A glutamate sits where a helix gives way to a loop on the surface of a bacterial GCN5-related N-acetyltransferase, the target here. Aromatic and aliphatic side chains lie around it, and an antibody Fv is modelled across this mixed surface. All structures and binding changes described here are computational predictions, not experimental observations.

Target sequence: MYIRIAIDDDLNALATLFDEYRMCLGRESNLKDCKAFIQARLFENDSVIFLAFKSDVPVGFIQLFPSYSTILLKPLWYFDDLFVLEDYRGSGIATALVAKAKELADEAQVVAVRRDNIEGEGFLLI

Starting antibody: VH: QVQLQQPGSELVRPGASVKLSCKASGYDFFALTLHWVKQRPGQGLEWIGNIQPYKGIINYNEKFKRKATLTVDTSSNTAYMELSSLTSEDSAVYFCTVGLFAYWGQGTSVTVSS VL: DVVMTQTPLSLPVSLGDQASISCRSSQSSDSFFGLIQTHWYLQKPGQSPKLLIYKVSNRFSGVPDRFSGSGSGTDFTLKISRVEAEDLGVYFCSQSTLLSHTFGGGTKLEIK

Predicted starting complex, target first:
């Protein structure tokens, strides 16, 4: 298993994974809009996407956004978008993607949090 | 065609506030991060902050946290920056820009009369 | 708190000359998993800046191939292989992280 930051050449693979992610959340397939969204993210570099591979096949991602916590009075990285293809679940890929998010936060000297949807608008420190 | 429309100039008094507008067209306003940049005569470019409408995230340059307040109105595809407690140091051209600083408004020249 | 230092501050040229503009960052582009990005812009008098080169070496759409960018670490260069009259103006470099953006002080490309 291999994890790296997504680059421009990953557009088609990421668009496919994002389309699958959105369908798992109950949205209709829309590969065209997923491709446009991902192209904007890769061009603007306003979020970080880690892409996970098994045997050179892209199988999952985590997307992180820089933000600021009023409660913590400092910048943070947060995410609520983490996905692994169904056939590859249960093999530690999601855990490894979260570990990469923590490594990025540690290098930036900020915290990494996951959006906590229990009772609404909380964050879960990872 | 990405277009960012800004008023040409604003004349304001010291100590007042001004709210600058940036009306966007020709792209999905929700999808791109919008930045504000200051340029004083004889000075370079200073990044003020940005707003990501698709996530509702706002980030500020620390230098401008007490000076600028960024908002958007997605129903009118308009971004706003309010500058408070104006001094002569705030006299500058203020640009809005999207797409990793690829597309720029024409800028609003703010003059703080002393 | 990145500082971008451009040299020279002024670059007089004749049309047809090669021009080279340097930008040095106080922070290495090797930080943050290589997420630190360097870009180049041209601003003509009375106009907004225009993007020329993004992510060190990529020409933006519509930018002539006489413009090229290179560099790594802390040192970045913009080259113009044959200066034309439309290339005159002030060139800025920038360095972007996900948390902040910093511009260089500018280099004025002007006729000798």
């Amino acid at each position: 298993m291999y994890i790296r930051i997504a680059i421009d050449d990953d557009l088609n693979a990421l668009a496919t994974l994002f389309d699958e992610y959105r369908m798992c959340l109950g949205r209709e397939s829309n590969l065209k809009d997923c491709k446009a969204f991902i192209q904007a993210r890769l061009f603007e570099n306003d979020s970080v996407i880690f892409l996970a591979f098994k045997s050179d096949v892209p199988v999952g991602f985590i997307q992180l956004f820089p933000s600021y916590s009023t409660i913590l009075l400092k910048p943070l990285w947060y995410f609520d978008d983490l996905f692994v293809l169904e056939d590859y679940r249960g093999s530690g890929i999601a855990t490894a993607l979260v570990a990469k998010a923590k490594e990025l936060a540690d290098e930036a000297q900020v915290v990494a949090v996951r959006r906590d949807n229990i009772e609404g608008e909380g964050f879960l420190l990872i | 065609q990405v277009q960012l429309q800004q008023p040409g100039s604003e004349l304001v008094r010291p100590g007042a506030s001004v709210k600058l507008s940036c009306k966007a067209s020709g792209y999905d306003f929700f999808a791109l991060t919008l930045h504000w940049v200051k340029q004083r005569p004889g000075q370079g470019l200073e990044w003020i902050g940005n707003i990501q409408p698709y996530k509702g995230i706002i980030n500020y340059n620390e230098k401008f946290k007490r000076k600028a307040t960024l908002t958007v109105d997605t129903s009118s595809n308009t971004a706003y920056m309010e500058l408070s407690s104006l001094t002569s140091e705030d006299s500058a051209v203020y640009f809005c820009t999207v797409g990793l600083f690829a597309y720029w408004g024409q800028g609003t020249s703010v003059t703080v009369s002393s | 708190d990145v500082v971008m230092t451009q040299t020279p501050l002024s670059l007089p040229v004749s049309l047809g000359d090669q021009a080279s503009i340097s930008c040095r960052s106080s922070q290495s582009s090797d930080s943050f998993f290589g997420l630190i990005q360097t870009h180049w812009y041209l601003q003509k008098p009375g106009q907004s800046p225009k993007l020329l080169i993004y992510k060190v070496s990529n020409r933006f759409s519509g930018v002539p191939d006489r413009f090229s960018g290179s560099g790594s670490g802390t040192d970045f260069t913009l080259k113009i292989s044959r200066v034309e009259a439309e290339d005159l103006g002030v060139y800025f470099c920038s360095q972007s992280t996900l948390l902040s953006h910093t511009f260089g002080g500018g280099t004025k490309l002007e006729i000798k």

Numbering is sequential along each chain. Residues marked VH or VL belong to the antibody, and all others to the target.

The glutamate is Glu44, which starts out touching VH Leu32 and hydrogen bonded to VH Thr33 and the backbone of VH Gly99. Elsewhere, VH CDR2 covers Phe37 and Phe65, VL CDR1 reaches Leu104 and Glu107, and VL CDR3 lies against Val48, Pro66 and Trp77. Each round mutates the incumbent, the best design so far, and is judged against it.

## Round 1: VH 32 and VL 34

Together, VH p.Leu32Lys and VL p.Gly34Arg leave predicted binding about the same. The lysine turns the leucine's simple contact with Glu44 into a salt bridge, while the arginine only grazes Glu107 from a position that had no steady contact. Meanwhile VH Gly99 loses its backbone hydrogen bond to Glu44, VL Phe32 leaves Ala108, and VL Phe33 leaves Glu103. These losses may offset the new charge pair, and the starting design remains the incumbent.

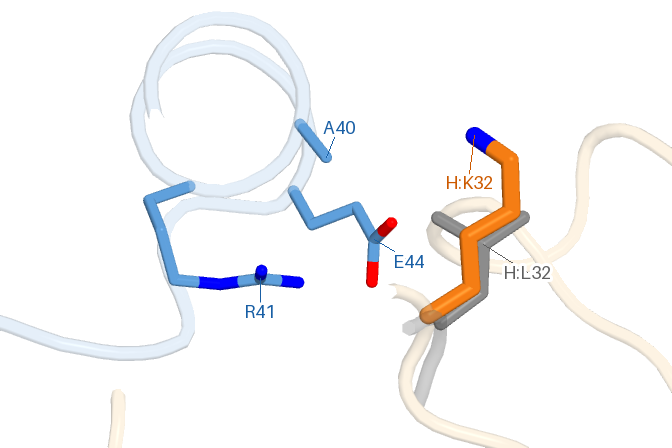
VH p.Leu32Lys beside Ala40, Arg41 and Glu44, with the old side chain in gray, the new one in orange and target residues in blue. Dashes in these pictures mark polar contacts in a single prediction; the text counts only contacts that most of the models share.

## Round 2: VH 31

VH p.Ala31Ile is predicted to improve binding. The alanine in CDR1 offers only a backbone hydrogen bond to Arg41. Isoleucine keeps that bond and extends to Ala36 and Phe37 on the same helix. The likely benefit is that a branched hydrocarbon covers nonpolar surface beyond a methyl group's reach, without giving up the polar contact. The mutation is carried forward.

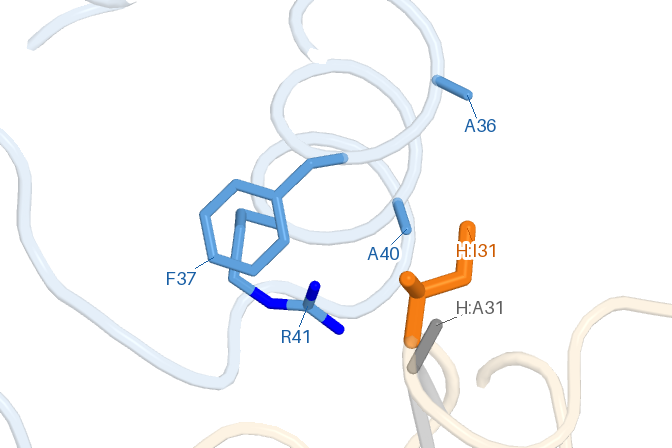
VH p.Ala31Ile with Ala36, Phe37, Ala40 and Arg41.

## Round 3: VH 99

With VH p.Gly99Met, the prediction is essentially unchanged. Methionine preserves this CDR3 position's backbone hydrogen bond to Glu44 and adds contact with Phe43. That ring is already attended by VH Leu100, VL Tyr54 and VL Phe60, so another partner may have little to add. The glycine stays.

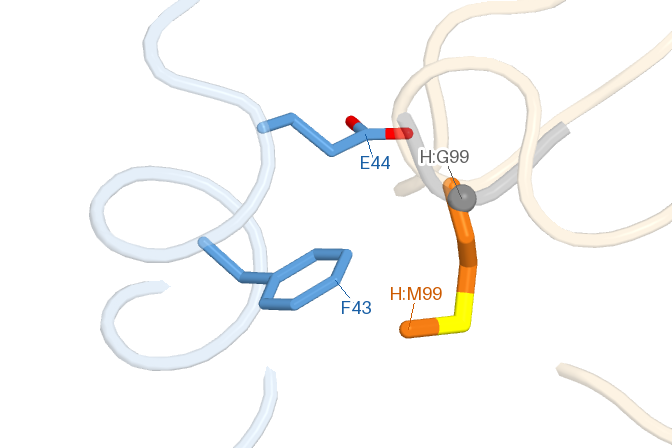
VH p.Gly99Met with Phe43 and Glu44.

## Round 4: VH 31 and VL 98

The variant carrying VH p.Ile31Thr and VL p.Leu98His is far less likely to bind, by the model. It cannot be placed reliably on the target, so its contacts are unknown. In the incumbent, VH Ile31 covers Ala36 and Phe37, and VL Leu98 nestles between the stretch from Asn45 to Val48 and the rings of Pro66 and Trp77. Both replacements put polar groups against partly hydrophobic surfaces, a plausible cost, though neither can be blamed separately. Both are dropped.

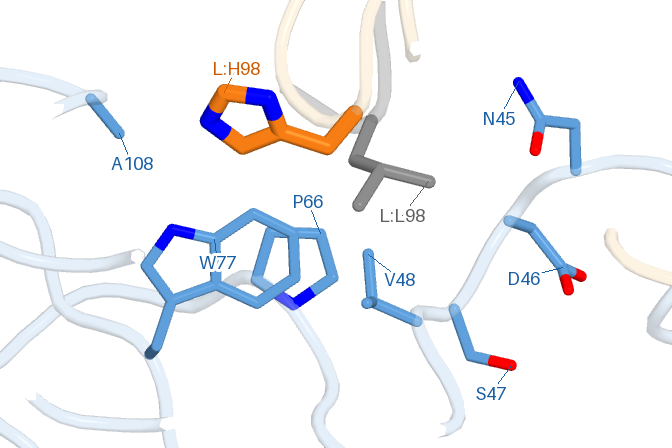
VL p.Leu98His with Asn45, Asp46, Ser47, Val48, Pro66, Trp77 and Ala108.

## Round 5: VH 54 and VL 98

Combining VH p.Tyr54Met with VL p.Leu98Ile is expected to reduce affinity. The tyrosine lies against Phe37, Arg41 and Phe65 and hydrogen bonds to Arg41 and Asp46, whereas methionine retains only the Phe37 contact. VL Ile98 touches the same residues as the leucine did. Elsewhere, VL Gln37 gains Asn45, but VH Ile31 loses Ala36 and VH Gln52 loses its bond to the Asp46 backbone.

The contacts point toward the missing ring and hydroxyl as the larger cost, although the paired mutations leave that unproven. The incumbent stands.

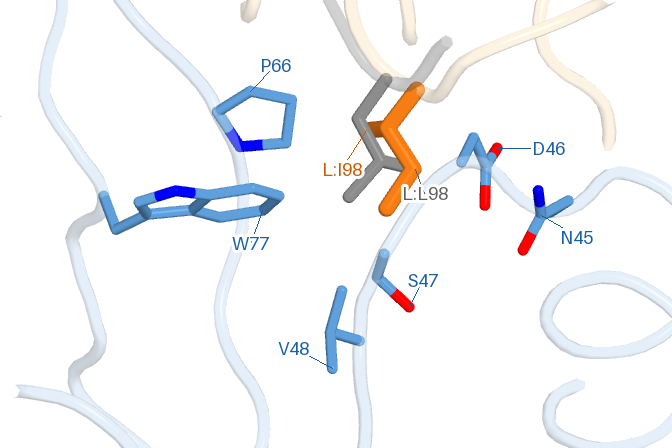
VL p.Leu98Ile with Asn45, Asp46, Ser47, Val48, Pro66 and Trp77.

## Round 6: VL 33 and VL 99

VL p.Phe33Gly and VL p.Leu99Thr come out level with the incumbent in the prediction. The phenylalanine rests against Ile5, Glu103 and Leu104, while glycine merely brushes Ile5, Leu104 and Glu107. Threonine maintains the leucine's contact with Pro66. A whole aromatic ring disappears without a net penalty, which suggests that it contributes little or that the threonine compensates. The pair is not adopted in this round.

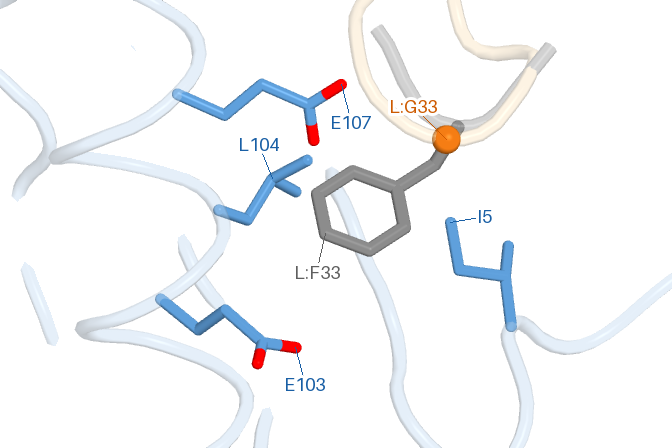
VL p.Phe33Gly with Ile5, Glu103, Leu104 and Glu107.

## Round 7: VH 54

VH p.Tyr54Pro is predicted to impair binding severely. No trustworthy arrangement of the complex emerges. Proline cannot reproduce the tyrosine's reach across Phe37, Arg41 and Phe65 or its side-chain hydrogen bonds, and it may also distort CDR2 by restricting the backbone. This mutation stands alone, so it strengthens the case for tyrosine suggested by round 5. The tyrosine is kept.

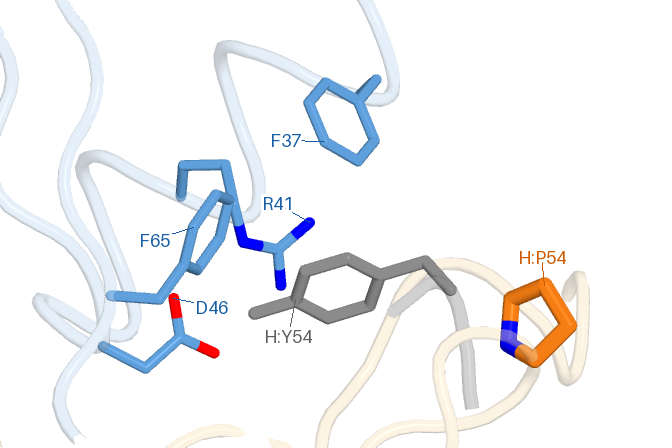
VH p.Tyr54Pro, laid onto the earlier design's pose, with Phe37, Arg41, Asp46 and Phe65.

## Round 8: VH 59

VH p.Asn59Gln makes no appreciable difference in silico. The asparagine in CDR2 skims Pro66 and Ser67, and the longer glutamine settles against Pro66. VL Gln37 picks up Asn45, but VL Leu99 loses Pro66. One partner for the proline seems simply to replace another, and the incumbent is retained.

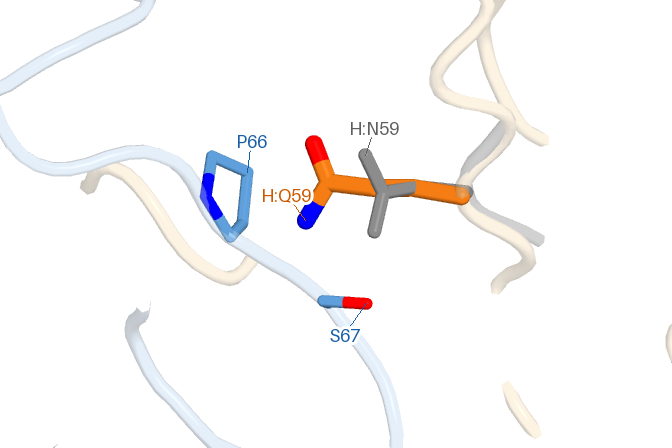
VH p.Asn59Gln with Pro66 and Ser67.

## Round 9: VH 32 and VL 31

VH p.Leu32Ala with VL p.Ser31Glu comes out far behind in the prediction. The model finds no dependable binding geometry, so only the earlier contacts offer clues. Shortening VH Leu32 would withdraw its cover from Glu44, and replacing VL Ser31 would put a negative charge near Glu107, which the serine lightly touches. Lost packing, charge repulsion or both could be responsible. Neither mutation is kept.

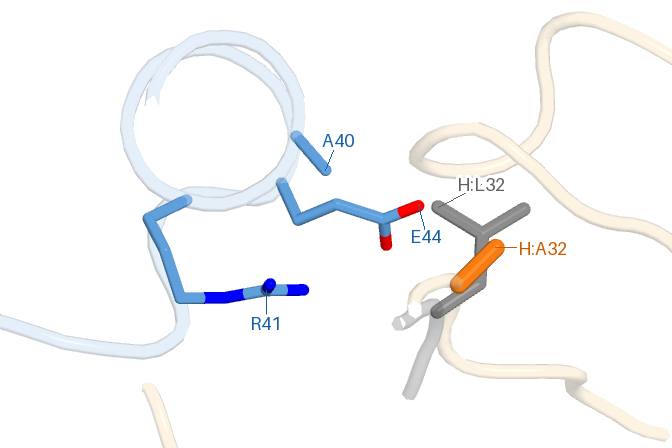
VH p.Leu32Ala with Ala40, Arg41 and Glu44.

## Round 10: VH 52 and VL 99

A design with VH p.Gln52Ser and VL p.Leu99Asn underperforms by a wide margin in silico. Its position on the target is too uncertain to assign contacts. Serine may be too short to repeat the glutamine's hydrogen bond to the Asp46 backbone, and asparagine may suit Pro66 less well than leucine does. Threonine was tolerated at VL 99 in round 6, so a strict need for leucine is unlikely. The pair is discarded, with the cause unresolved.

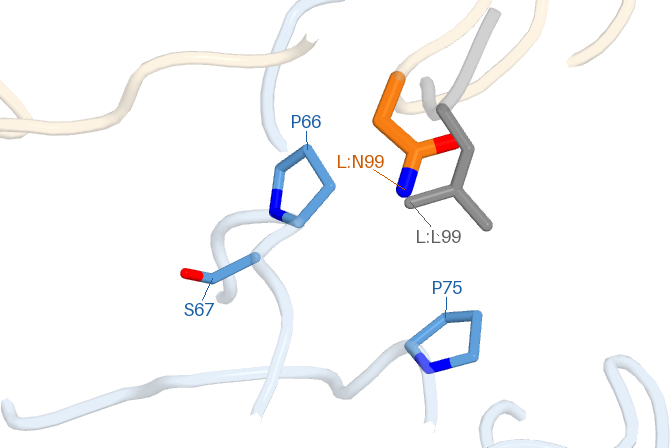
VL p.Leu99Asn, laid onto the earlier design's pose, with Pro66, Ser67 and Pro75.

## Round 11: VH 32

VH p.Leu32His is expected to enhance affinity. Where leucine only leans on Glu44, histidine touches both Ala40 and Glu44 and hydrogen bonds to the glutamate. VL Gln37 gains Asn45, although VH Gly99 loses its bond to Glu44 and VH Leu100 loses Phe43.

The imidazole probably suits this spot because it offers a flat packing surface and a hydrogen bond donor together. Lysine also engaged the glutamate in round 1, but without reaching Ala40 and alongside another mutation. The histidine joins VH Ile31 in the incumbent.

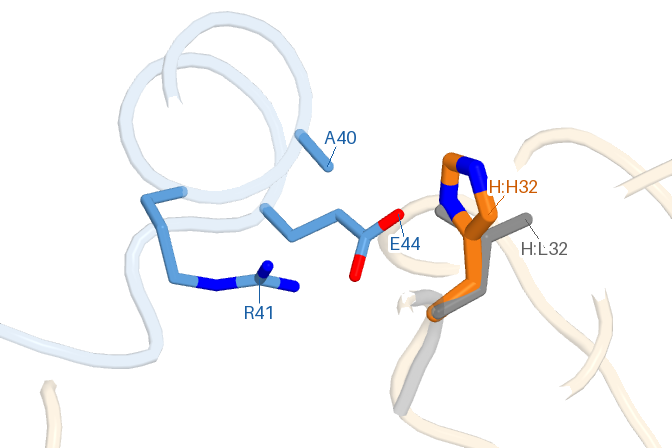
VH p.Leu32His with Ala40, Arg41 and Glu44.

## Round 12: VH 99 and VL 32

With VH p.Gly99Arg and VL p.Phe32Leu, the antibody is more likely to bind, by the model. The arginine, like the glycine before it, makes only glancing contact with Phe43 and Glu44, so no salt bridge explains the result. VL Leu32 keeps the phenylalanine's backbone hydrogen bond to Glu107 and its contacts with Glu107 and Ala108, and adds Leu104. VH Leu100 also returns to Phe43.

A closer fit of leucine against the helix is plausible, but the two mutations are not separated. Both are carried forward.

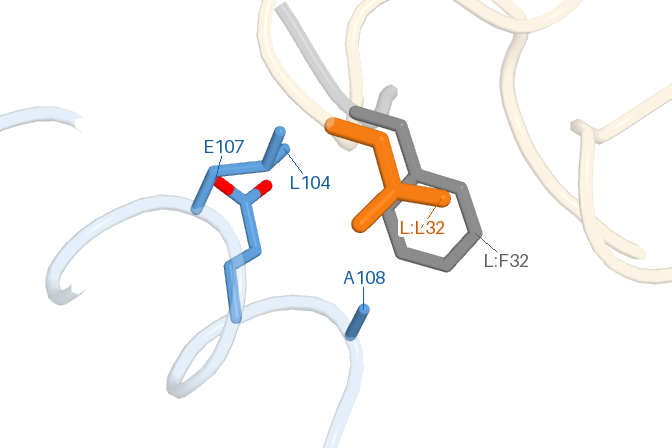
VL p.Phe32Leu with Leu104, Glu107 and Ala108.

## Round 13: VL 33 and VL 99

VL p.Phe33Gly and VL p.Leu99Thr, the pair from round 6, now outperform the incumbent in silico. Glycine trades the ring's contacts with Ile5, Phe50, Glu103 and Leu104 for a faint approach to Ile5, Leu104 and Glu107. Threonine holds Pro66 but gives up the leucine's contact with Pro75. VL Leu35 gains Trp77, and VH Ile57 shifts from Tyr78 to Pro66. VH Lys55 loses its salt bridge to Asp81, and VH Lys65 leaves Tyr68.

With so much lost, the contacts do not readily explain the gain. The background now includes VH His32, VH Arg99 and the adjacent VL Leu32, and smaller side chains may let this altered interface settle better. Both mutations enter the incumbent.

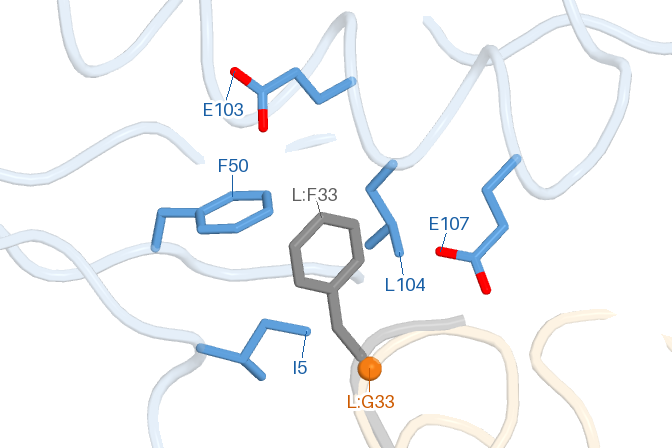
VL p.Phe33Gly with Ile5, Phe50, Glu103, Leu104 and Glu107.

## Round 14: VL 37

VL p.Gln37Arg comes out behind in the prediction. The glutamine in CDR1 rests against Asn45, which arginine scarcely reaches. VL Leu35 also loses Trp77 and VH Ile57 moves from Pro66 back to Tyr78, undoing shifts seen in round 13. The longer, charged side chain may fit poorly beside this neutral loop residue and unsettle its surroundings. The glutamine stays.

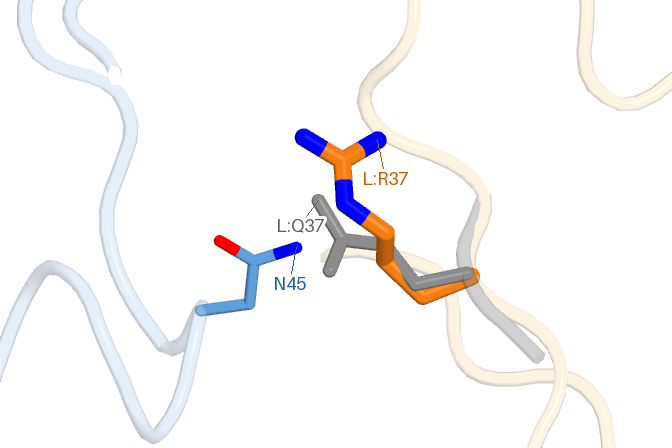
VL p.Gln37Arg with Asn45.

## The resulting design

The best design is the one from round 13. It carries VH p.Ala31Ile, p.Leu32His and p.Gly99Arg, with VL p.Phe32Leu, p.Phe33Gly and p.Leu99Thr. It is predicted to bind far better than the starting antibody, and its interface is modelled with confidence.

Final antibody: VH: QVQLQQPGSELVRPGASVKLSCKASGYDFFIHTLHWVKQRPGQGLEWIGNIQPYKGIINYNEKFKRKATLTVDTSSNTAYMELSSLTSEDSAVYFCTVRLFAYWGQGTSVTVSS VL: DVVMTQTPLSLPVSLGDQASISCRSSQSSDSLGGLIQTHWYLQKPGQSPKLLIYKVSNRFSGVPDRFSGSGSGTDFTLKISRVEAEDLGVYFCSQSTLTSHTFGGGTKLEIK

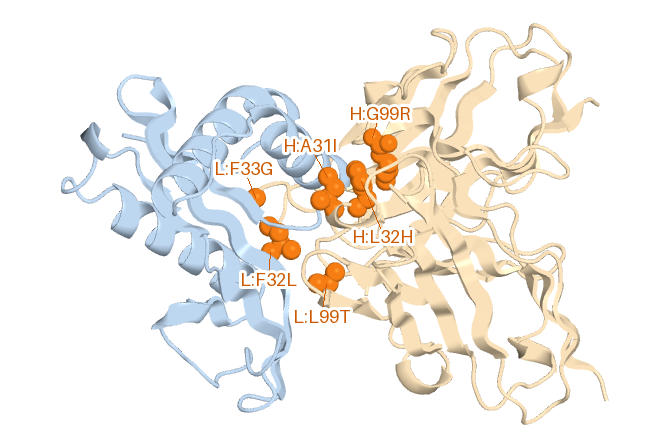
The whole final complex, with the target in pale blue, the antibody in pale orange and the side chains that differ from the start as orange spheres.

## What the target asks of a binder

Along the helix ending at Glu44, the predictions favor a branched hydrophobe at VH 31 for Ala36 and Phe37, and histidine at VH 32 to cover Ala40 while bonding to the glutamate. They favor keeping tyrosine at VH 54, spanning Phe37, Arg41 and Phe65. These preferences have the firmest support, since each was tested by a single mutation.

Around the adjoining loop, the favored design retains hydrogen bonds to Asp46 from VH Thr33 and VH Gln52, a neutral VL Gln37 against Asn45, and leucines at VL 35 and VL 98 against Val48 and Trp77. VH Leu100, VL Tyr54 and VL Phe60 surround Phe43, while VH Lys55 and VL Lys55 pair with Asp80 and Asp8, respectively. Most of these roles rest on modelled contacts rather than individual tests. Near Leu104, the model prefers leucine and glycine at VL 32 and VL 33 to the original phenylalanines, though only as parts of paired mutations in a particular background.

The predictions argue against replacing VH Tyr54 with proline or VL Gln37 with arginine. More tentatively, they discourage polar residues at VH 31 and VL 98, very short side chains at VH 32 and VH 52, and an acid facing Glu107. Extra bulk beside Phe43 or Pro66, and a new salt bridge to Glu44, do not ensure a predicted gain. The clearest modelled improvements come from side chains that cover nearby nonpolar surface while keeping or supplying a hydrogen bond.